# Fitting a minibinder to a HicB family protein

The site on this HicB family protein from Desulfovibrionaceae posed a mixed chemical problem. A binder had to meet exposed backbone and cover a patch of small, hydrophobic and aromatic residues, while accommodating a largely acidic rim. All structures and binding outcomes described here were computed predictions, not measurements.

Target sequence: MYYYFAQFHPDEEKPEIYNVSFPDLPGCVTFGTGLDDAMTQAMDALTGYLEVEMERGEEIPSPSDMETAKAKAEAENRELEIPPHEGTLYLLVPADPKPEPFMRLNISMQPRLVAMIDRRAKECGMTRSGLLAAAAREYMARPVEA

Starting 89-residue minibinder: GIWNVSMRDLATGEVQRAEVDIDDLDQEVDFDVPPGGYIIFLAVERDGEWLTVTLVMLIPQDKTDPRMREKLFRNALRRIKLYARKAAQ

Here is the predicted structure of the unmutated complex.
Amino acid sequence: MYYYFAQFHPDEEKPEIYNVSFPDLPGCVTFGTGLDDAMTQAMDALTGYLEVEMERGEEIPSPSDMETAKAKAEAENRELEIPPHEGTLYLLVPADPKPEPFMRLNISMQPRLVAMIDRRAKECGMTRSGLLAAAAREYMARPVEA
Amino acid sequence: GIWNVSMRDLATGEVQRAEVDIDDLDQEVDFDVPPGGYIIFLAVERDGEWLTVTLVMLIPQDKTDPRMREKLFRNALRRIKLYARKAAQ
Repeated sequence: MYYYFAQFHPDEEKPEIYNVSFPDLPGCVTFGTGLDDAMTQAMDALTGYLEVEMERGEEIPSPSDMETAKAKAEAENRELEIPPHEGTLYLLVPADPKPEPFMRLNISMQPRLVAMIDRRAKECGMTRSGLLAAAAREYMARPVEA
Repeated sequence: GIWNVSMRDLATGEVQRAEVDIDDLDQEVDFDVPPGGYIIFLAVERDGEWLTVTLVMLIPQDKTDPRMREKLFRNALRRIKLYARKAAQ
């Protein structure tokens, strides 16, 4: 079970909408209509984000306390030119991600191919294993020649 | 600075690519924003090394209209540009 503070920032155009972001998890964003829905979406987004990052083998940042998370969010909002809003909330969001365990594989590949894989993986923000998994999923999604 | 931007549709795996100036937070890209989740990548090669940043957007497919999807993408693009500028420091 994981817990991260999220910023619930009311939308300037549609005040019933909350824009949700996680100060400790910069790539995790979502939204909801009304606070109950926004919390549900935040829990789902946090779970999905953590599962994706864990399956990619990425390091997961440790959660901050409320004071630190709020300070990060306010600094980020200033840089993004997002005006402060009196209705902004900082709420602790739970998640229980269940990533599949990794299998350790021993494979042999030509060194030139490995270098090409590693280069493309870096261009796409992936690990070697992440790119190989994505490529395999893409190939398996192709129709079988009938 | 000019960085490569790409967006991968999480449902289909399709990728759209462009260039963006990370110092222009308001610059948009002409991408077709998918109704579900996507990953945005910004990447640049410097001195033979690649710098990359990513952002994952997870949206329930039945919760957005096209205008809201475009607004969320614009906000996500602004956010990942900020991450790229910090990574380049």

The binder's fourth strand, including L55 to L58, lay against target G27, V29, A45 and G48. Its helix touched target P26, F31 and L80 and offered basic side chains to the rim. Each step was compared with the baseline, the best design up to that point, and its substitutions were carried forward only where stated.

## 1. F41->W and K71->Y

F41->W in strand 3 and K71->Y in the helix left predicted binding about the same. Neither residue at binder position 41 made a lasting contact. The tyrosine replaced a salt bridge to target D11 with a hydrogen bond and rested against D11 and E13, apparently an even trade.

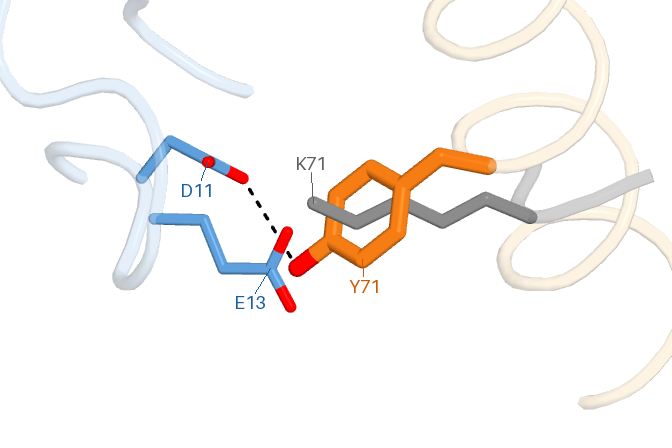
Binder K71->Y beside target D11 and E13, with the old side chain gray, the new one orange and target residues blue. Dashes in these pictures mark polar contacts in a single prediction; the text follows the consensus of the predictions, so the two can differ.

## 2. T54->E and Y83->W

With T54->E in strand 4 and Y83->W in the helix, the design scored level with the baseline. The glutamate paired with target R56 but approached target E53, so attraction and repulsion may have cancelled. Tryptophan still covered target P26, hydrogen bonding to target E76 instead of the proline's backbone.

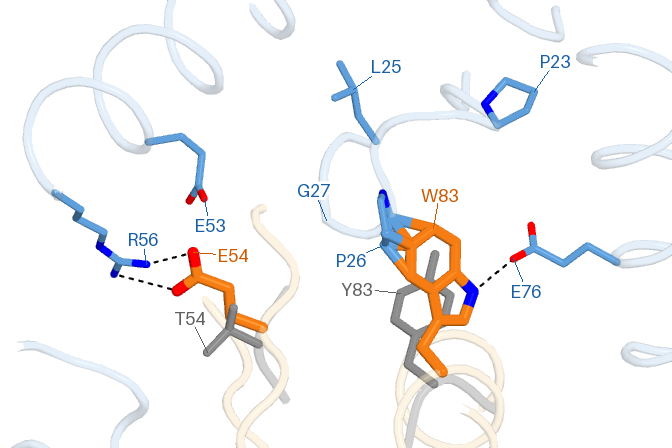
Binder Y83->W and T54->E with target residues including P26, E53, R56 and E76.

## 3. T52->V and L82->K

T52->V in strand 4 and L82->K in the helix made a poorer predicted binder. Binder T52 had no regular partner, whereas L82 had lain against target E79 and L80. Losing that nonpolar contact may have hurt, but the variant could not be placed reliably.

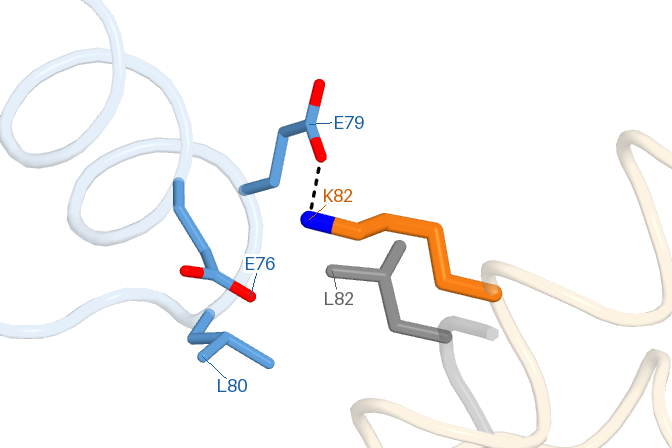
Binder L82->K with target E76, E79 and L80.

## 4. T54->R and Y83->R

T54->R and Y83->R made little difference to predicted binding. Binder R54 formed salt bridges with target E53 and E58 but sat near the like charge of target R56. Binder R83 stayed against target P26 without the tyrosine's hydrogen bond.

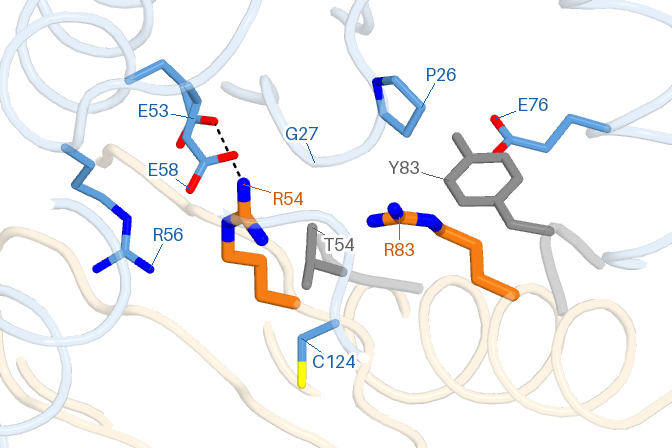
Binder T54->R and Y83->R with target residues including P26, E53, R56 and E58.

## 5. T52->V and Y83->R

Combining T52->V with Y83->R gave a comparable predicted binder. The valine found no steady partner, and the arginine only grazed target P26 and G27. Tolerance of valine here pointed to L82->K as the likelier liability in step 3.

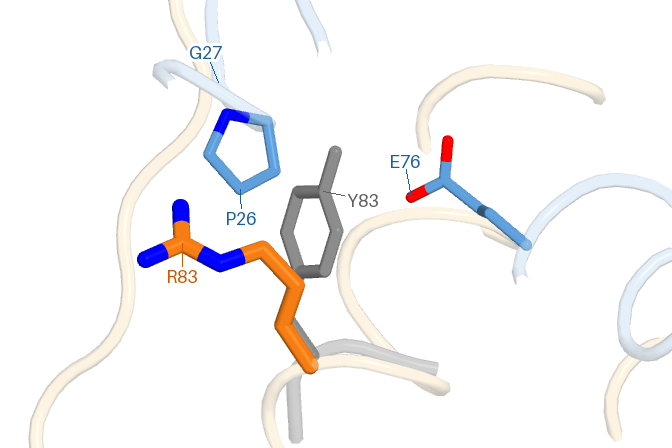
Binder Y83->R with target P26, G27 and E76.

## 6. K63->M and Y83->M

K63->M, in the loop after strand 4, and Y83->M were predicted to stabilize the complex greatly, and both entered the baseline. Binder position 63 exchanged a salt bridge with target D37 for contact with target F31, while binder M83 lost the tyrosine's hydrogen bond but covered target P26 and G27.

The binder also shifted, bringing its Y38 against target D44 and G48. Flexible, nonpolar methionines may have allowed closer seating, although neither substitution could be credited alone.

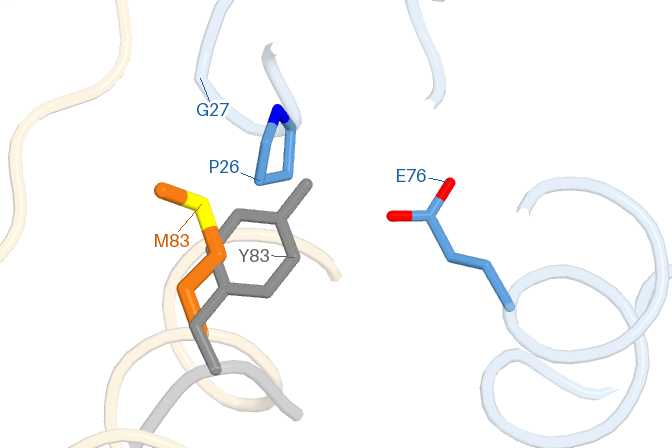
Binder Y83->M with target P26, G27 and E76.

## 7. L55->E and L58->E

The strand 4 substitutions L55->E and L58->E scored far below the baseline. Binder L55 had covered target G27 and V29, and binder L58 had nestled among target T30, Q41, D44 and A45. No dependable binding arrangement emerged, plausibly because burying carboxylates is costly, especially beside an aspartate.

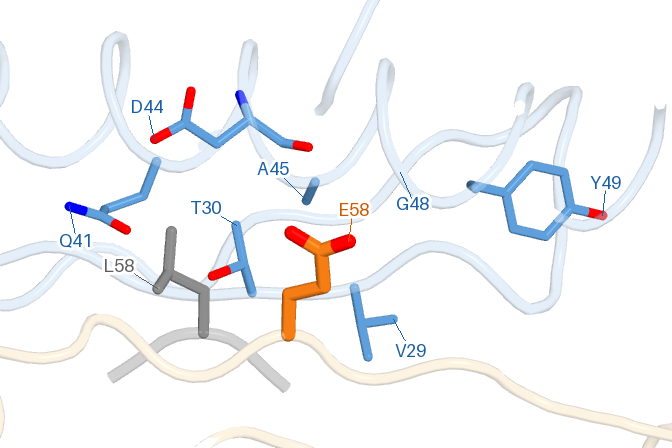
Binder L58->E with target residues including T30, Q41, D44 and A45.

## 8. V56->A and M63->F

With V56->A in strand 4 and M63->F in the loop, the design was predicted to bind more weakly. Alanine kept the backbone hydrogen bonds to target G27 and V29 but no longer reached target Y49 and V52, and binder Y38 disengaged. Phenylalanine added target I17 and G32 to the F31 contact, apparently without making up for those losses.

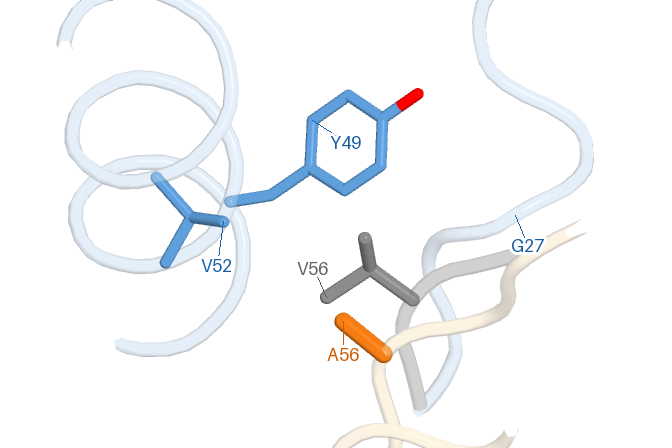
Binder V56->A with target G27, Y49 and V52.

## 9. K71->N and M83->I

Two helix substitutions, K71->N and M83->I, were predicted to destabilize the complex severely. The short, neutral asparagine lost salt bridges to target D11 and E13. Branched isoleucine touched target P26 but missed G27, and binder Y38 again lost its contacts. This step alone could not apportion the cost.

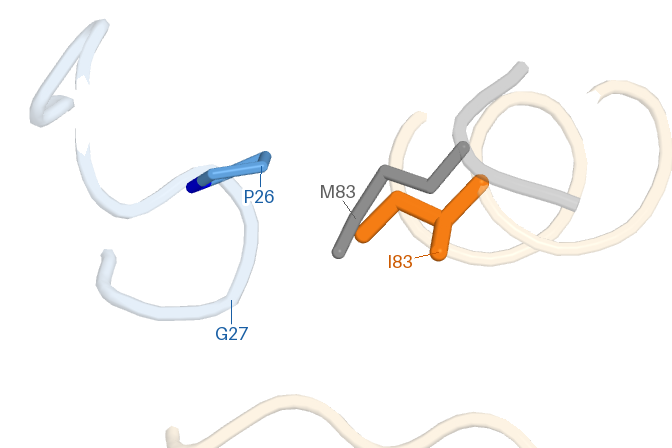
Binder M83->I with target P26 and G27.

## 10. V56->Y and D62->N

The design carrying V56->Y and the loop substitution D62->N was predicted to bind more tightly and became the baseline. Tyrosine preserved the backbone pairing and extended valine's coverage of target Y49 and V52 to A45 and G48. Asparagine hydrogen bonded to target D37, which the previously unengaged aspartate would tend to repel. Either could have helped. Binder Y38 let go, while binder I39 and W50 met target V52 and K122, respectively.

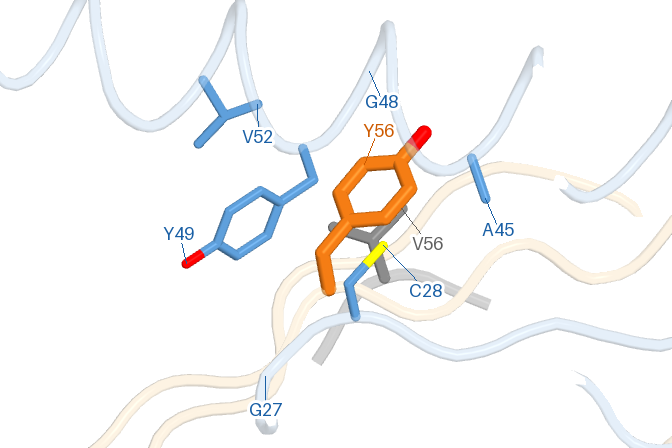
Binder V56->Y with target residues including A45, G48, Y49 and V52.

## 11. L55->Y and L58->M

L55->Y with L58->M produced a far poorer predicted binder. Tyrosine spread from target G27 onto P26 and V29, while methionine kept the backbone bonds but lost target D44. Binder R79 and M83 lost touch with target V29 and G27, respectively, suggesting that the ring crowded its neighbours.

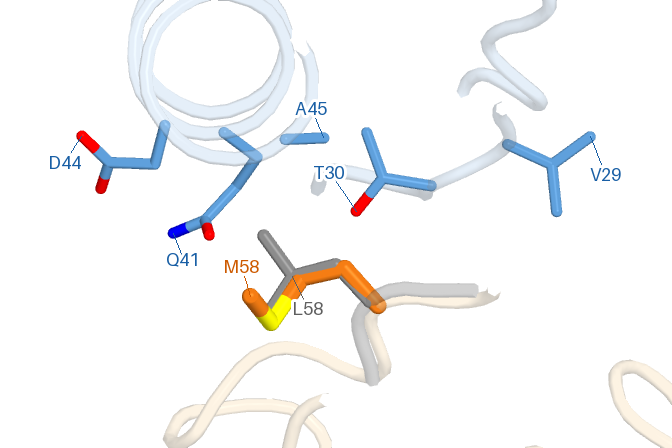
Binder L58->M with target V29, T30, Q41, D44 and A45.

## 12. T54->Q and M57->Y

T54->Q and M57->Y, both in strand 4, scored below the baseline. Glutamine hydrogen bonded to target E53 as well as R56, and tyrosine reached target F31 as well as V29. Losses along the helix may have outweighed these gains, as binder K71 parted from target E13 and binder L72 from target T30.

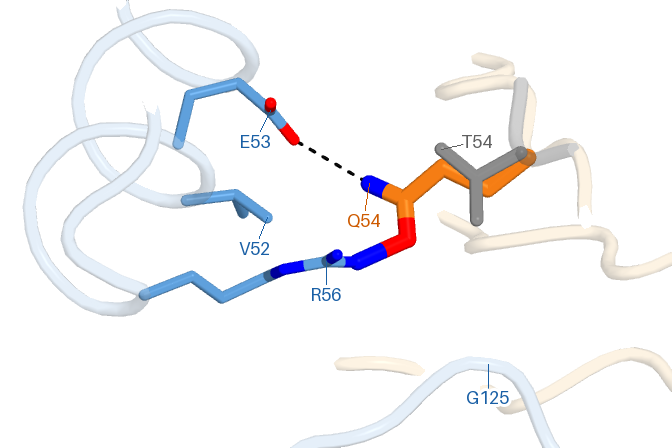
Binder T54->Q with target V52, E53, R56 and G125.

## 13. T52->N and P60->L

After T52->N and P60->L, the design was expected to be a much weaker binder. Binder position 52 remained peripheral. Binder P60, just past strand 4, had touched target F31 and Q41; leucine kept only Q41, and binder L58 lost its packing against target T30. Proline's rigid ring may have held the strand's end in place.

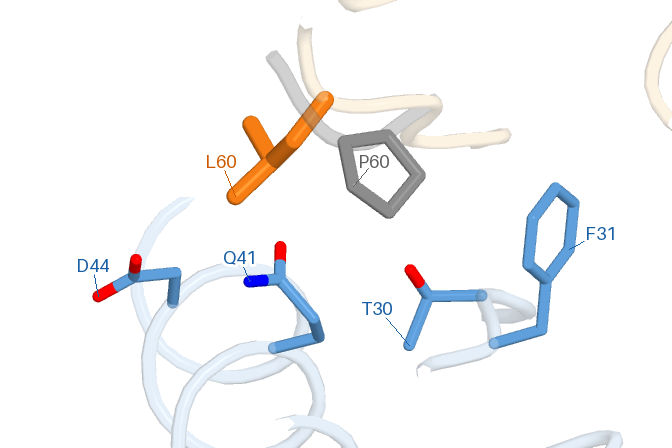
Binder P60->L with target T30, F31, Q41 and D44.

## 14. T52->I and T54->R

T52->I and T54->R were predicted to destabilize the complex strongly. Isoleucine hardly reached the target. Arginine replaced a hydrogen bond to target R56 with a like-charge contact, lacking the salt bridges that may have compensated in step 4. Binder N62 also lost its bond to target D37.

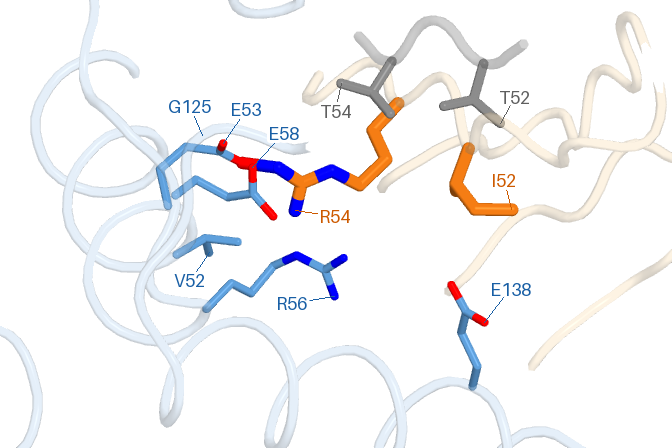
Binder T54->R and T52->I with target residues including E53, R56, E58 and E138.

## 15. R17->V and P60->L

Pairing R17->V in strand 2 with P60->L scored far below the baseline. Valine gave up only a glancing contact with target C124. Leucine again lost target F31 and loosened binder L58 from target T30, strengthening the case for proline.

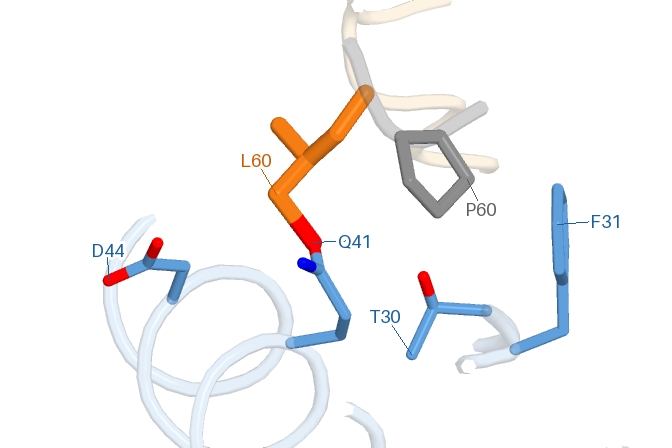
Binder P60->L beside target T30, F31, Q41 and D44.

## 16. G37->R and L72->G

G37->R in strand 3 and L72->G in the helix gave a better predicted binder, and both were kept. Arginine formed a salt bridge with target D44 from a previously idle position. Removing the leucine side chain sacrificed packing against target T30 and F31, but binder L55, L58 and I59 gained contacts with target V29, Q41 and F31, respectively. The charge pair, extra room for the strand, or both may have been responsible.

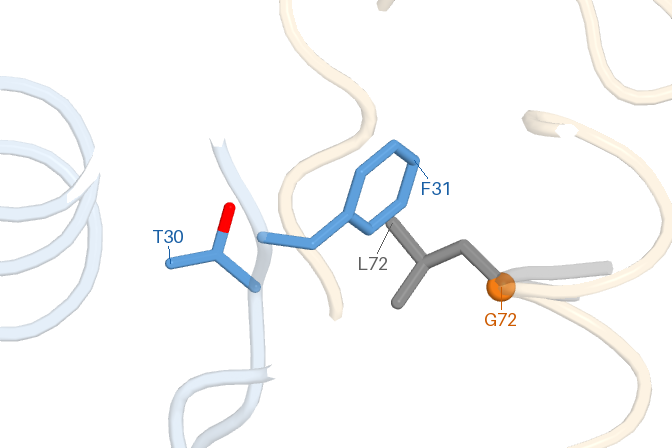
Binder L72->G with target T30 and F31.

## 17. R17->V and K71->N

Predicted binding was essentially unchanged by R17->V and K71->N. Binder position 17 stayed off the interface, and asparagine replaced salt bridges to target D11 and E13 with a hydrogen bond to D11. Although the baseline differed, this implicated M83->I in step 9 and P60->L in step 15.

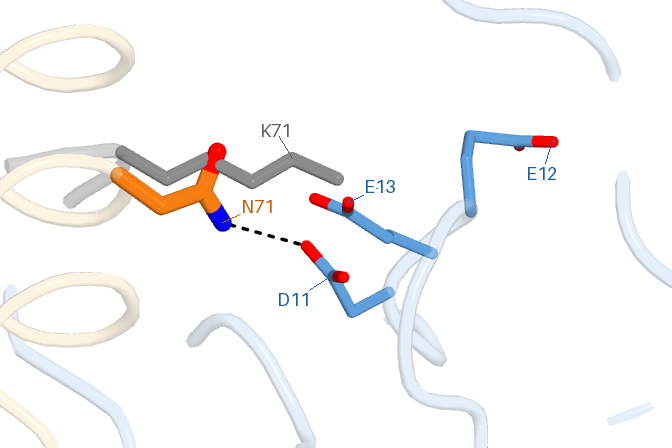
Binder K71->N with target D11, E12 and E13.

## 18. Y56->L and N62->Y

Y56->L and N62->Y were expected to yield a weaker binder. Leucine retained the backbone pairing and contact with target Y49 but left A45, G48 and V52. The new loop tyrosine hydrogen bonded to target T33 as well as D37, so reduced coverage of the target helix seemed the likelier cause.

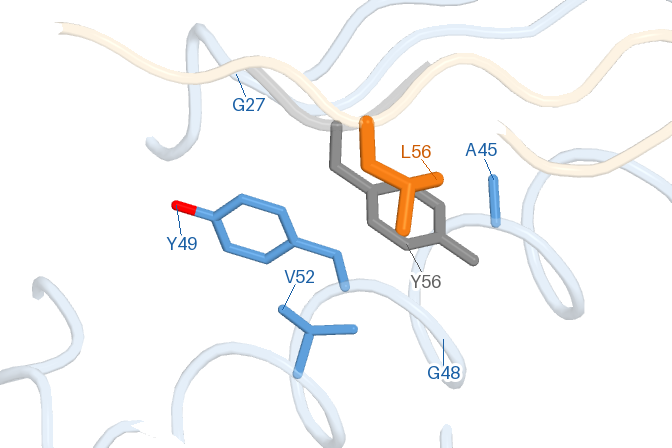
Binder Y56->L with target G27, A45, G48, Y49 and V52.

## 19. R17->P and R78->A

With R17->P and the helix substitution R78->A, the design was predicted to bind more weakly. Alanine could not reproduce arginine's hydrogen bond to the backbone of target L80. Proline made no lasting target contact but could have disturbed binder strand 2.

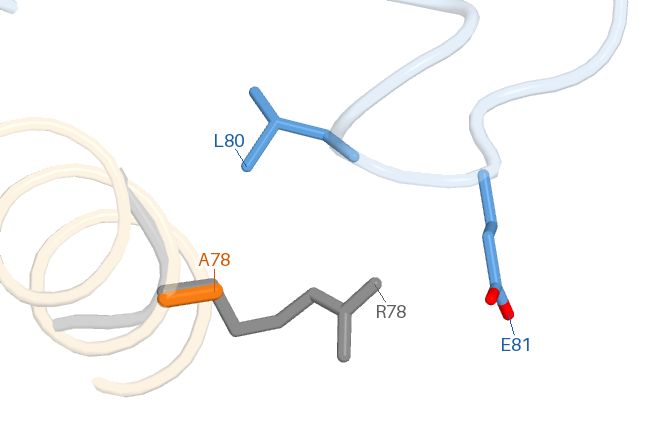
Binder R78->A with target L80 and E81.

## What the predictions favored

The best design came from step 16 and was predicted to bind far more tightly than the start. It carried G37->R, V56->Y, D62->N, K63->M, L72->G and Y83->M.

Final sequence: GIWNVSMRDLATGEVQRAEVDIDDLDQEVDFDVPPGRYIIFLAVERDGEWLTVTLYMLIPQNMTDPRMREKGFRNALRRIKLMARKAAQ

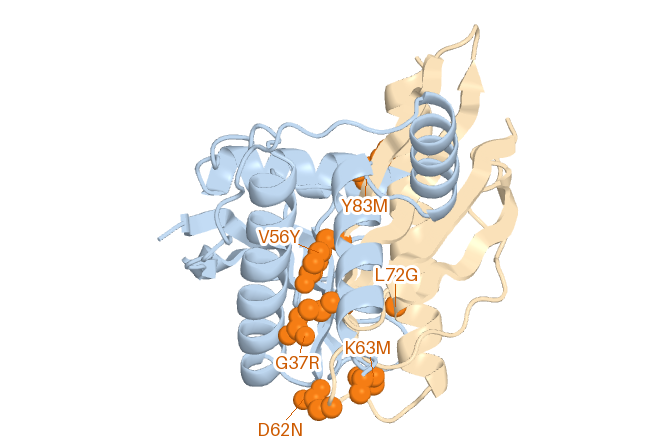
The final complex, with the target pale blue, the binder pale orange and side chains that differ from the start as orange spheres.

The predictions favored an interface built on binder strand 4, with its backbone paired to target G27 and V29. Because substitutions came in pairs, individual preferences remained inferences. On the binder, these were leucines at 55 and 58, a broad aromatic side chain at 56 against the target helix, and proline at 60. Flexible, nonpolar methionines suited position 63 beside target F31 and position 83 over target P26 and G27, while binder position 72 needed no side chain.

At the rim, the favored binder placed R37 against target D44, a neutral hydrogen-bonding N62 by target D37, and R78 and L82 by target L80. The salt bridges of binder K71 appeared dispensable, and no variant replacing binder T54 improved on its baseline. The predictions argued against charge at binder positions 55, 58 and 82, smaller side chains at 56, isoleucine at 83, leucine at 60, and tyrosines at 55 or 57 that gained contacts while the binder's helix lost them.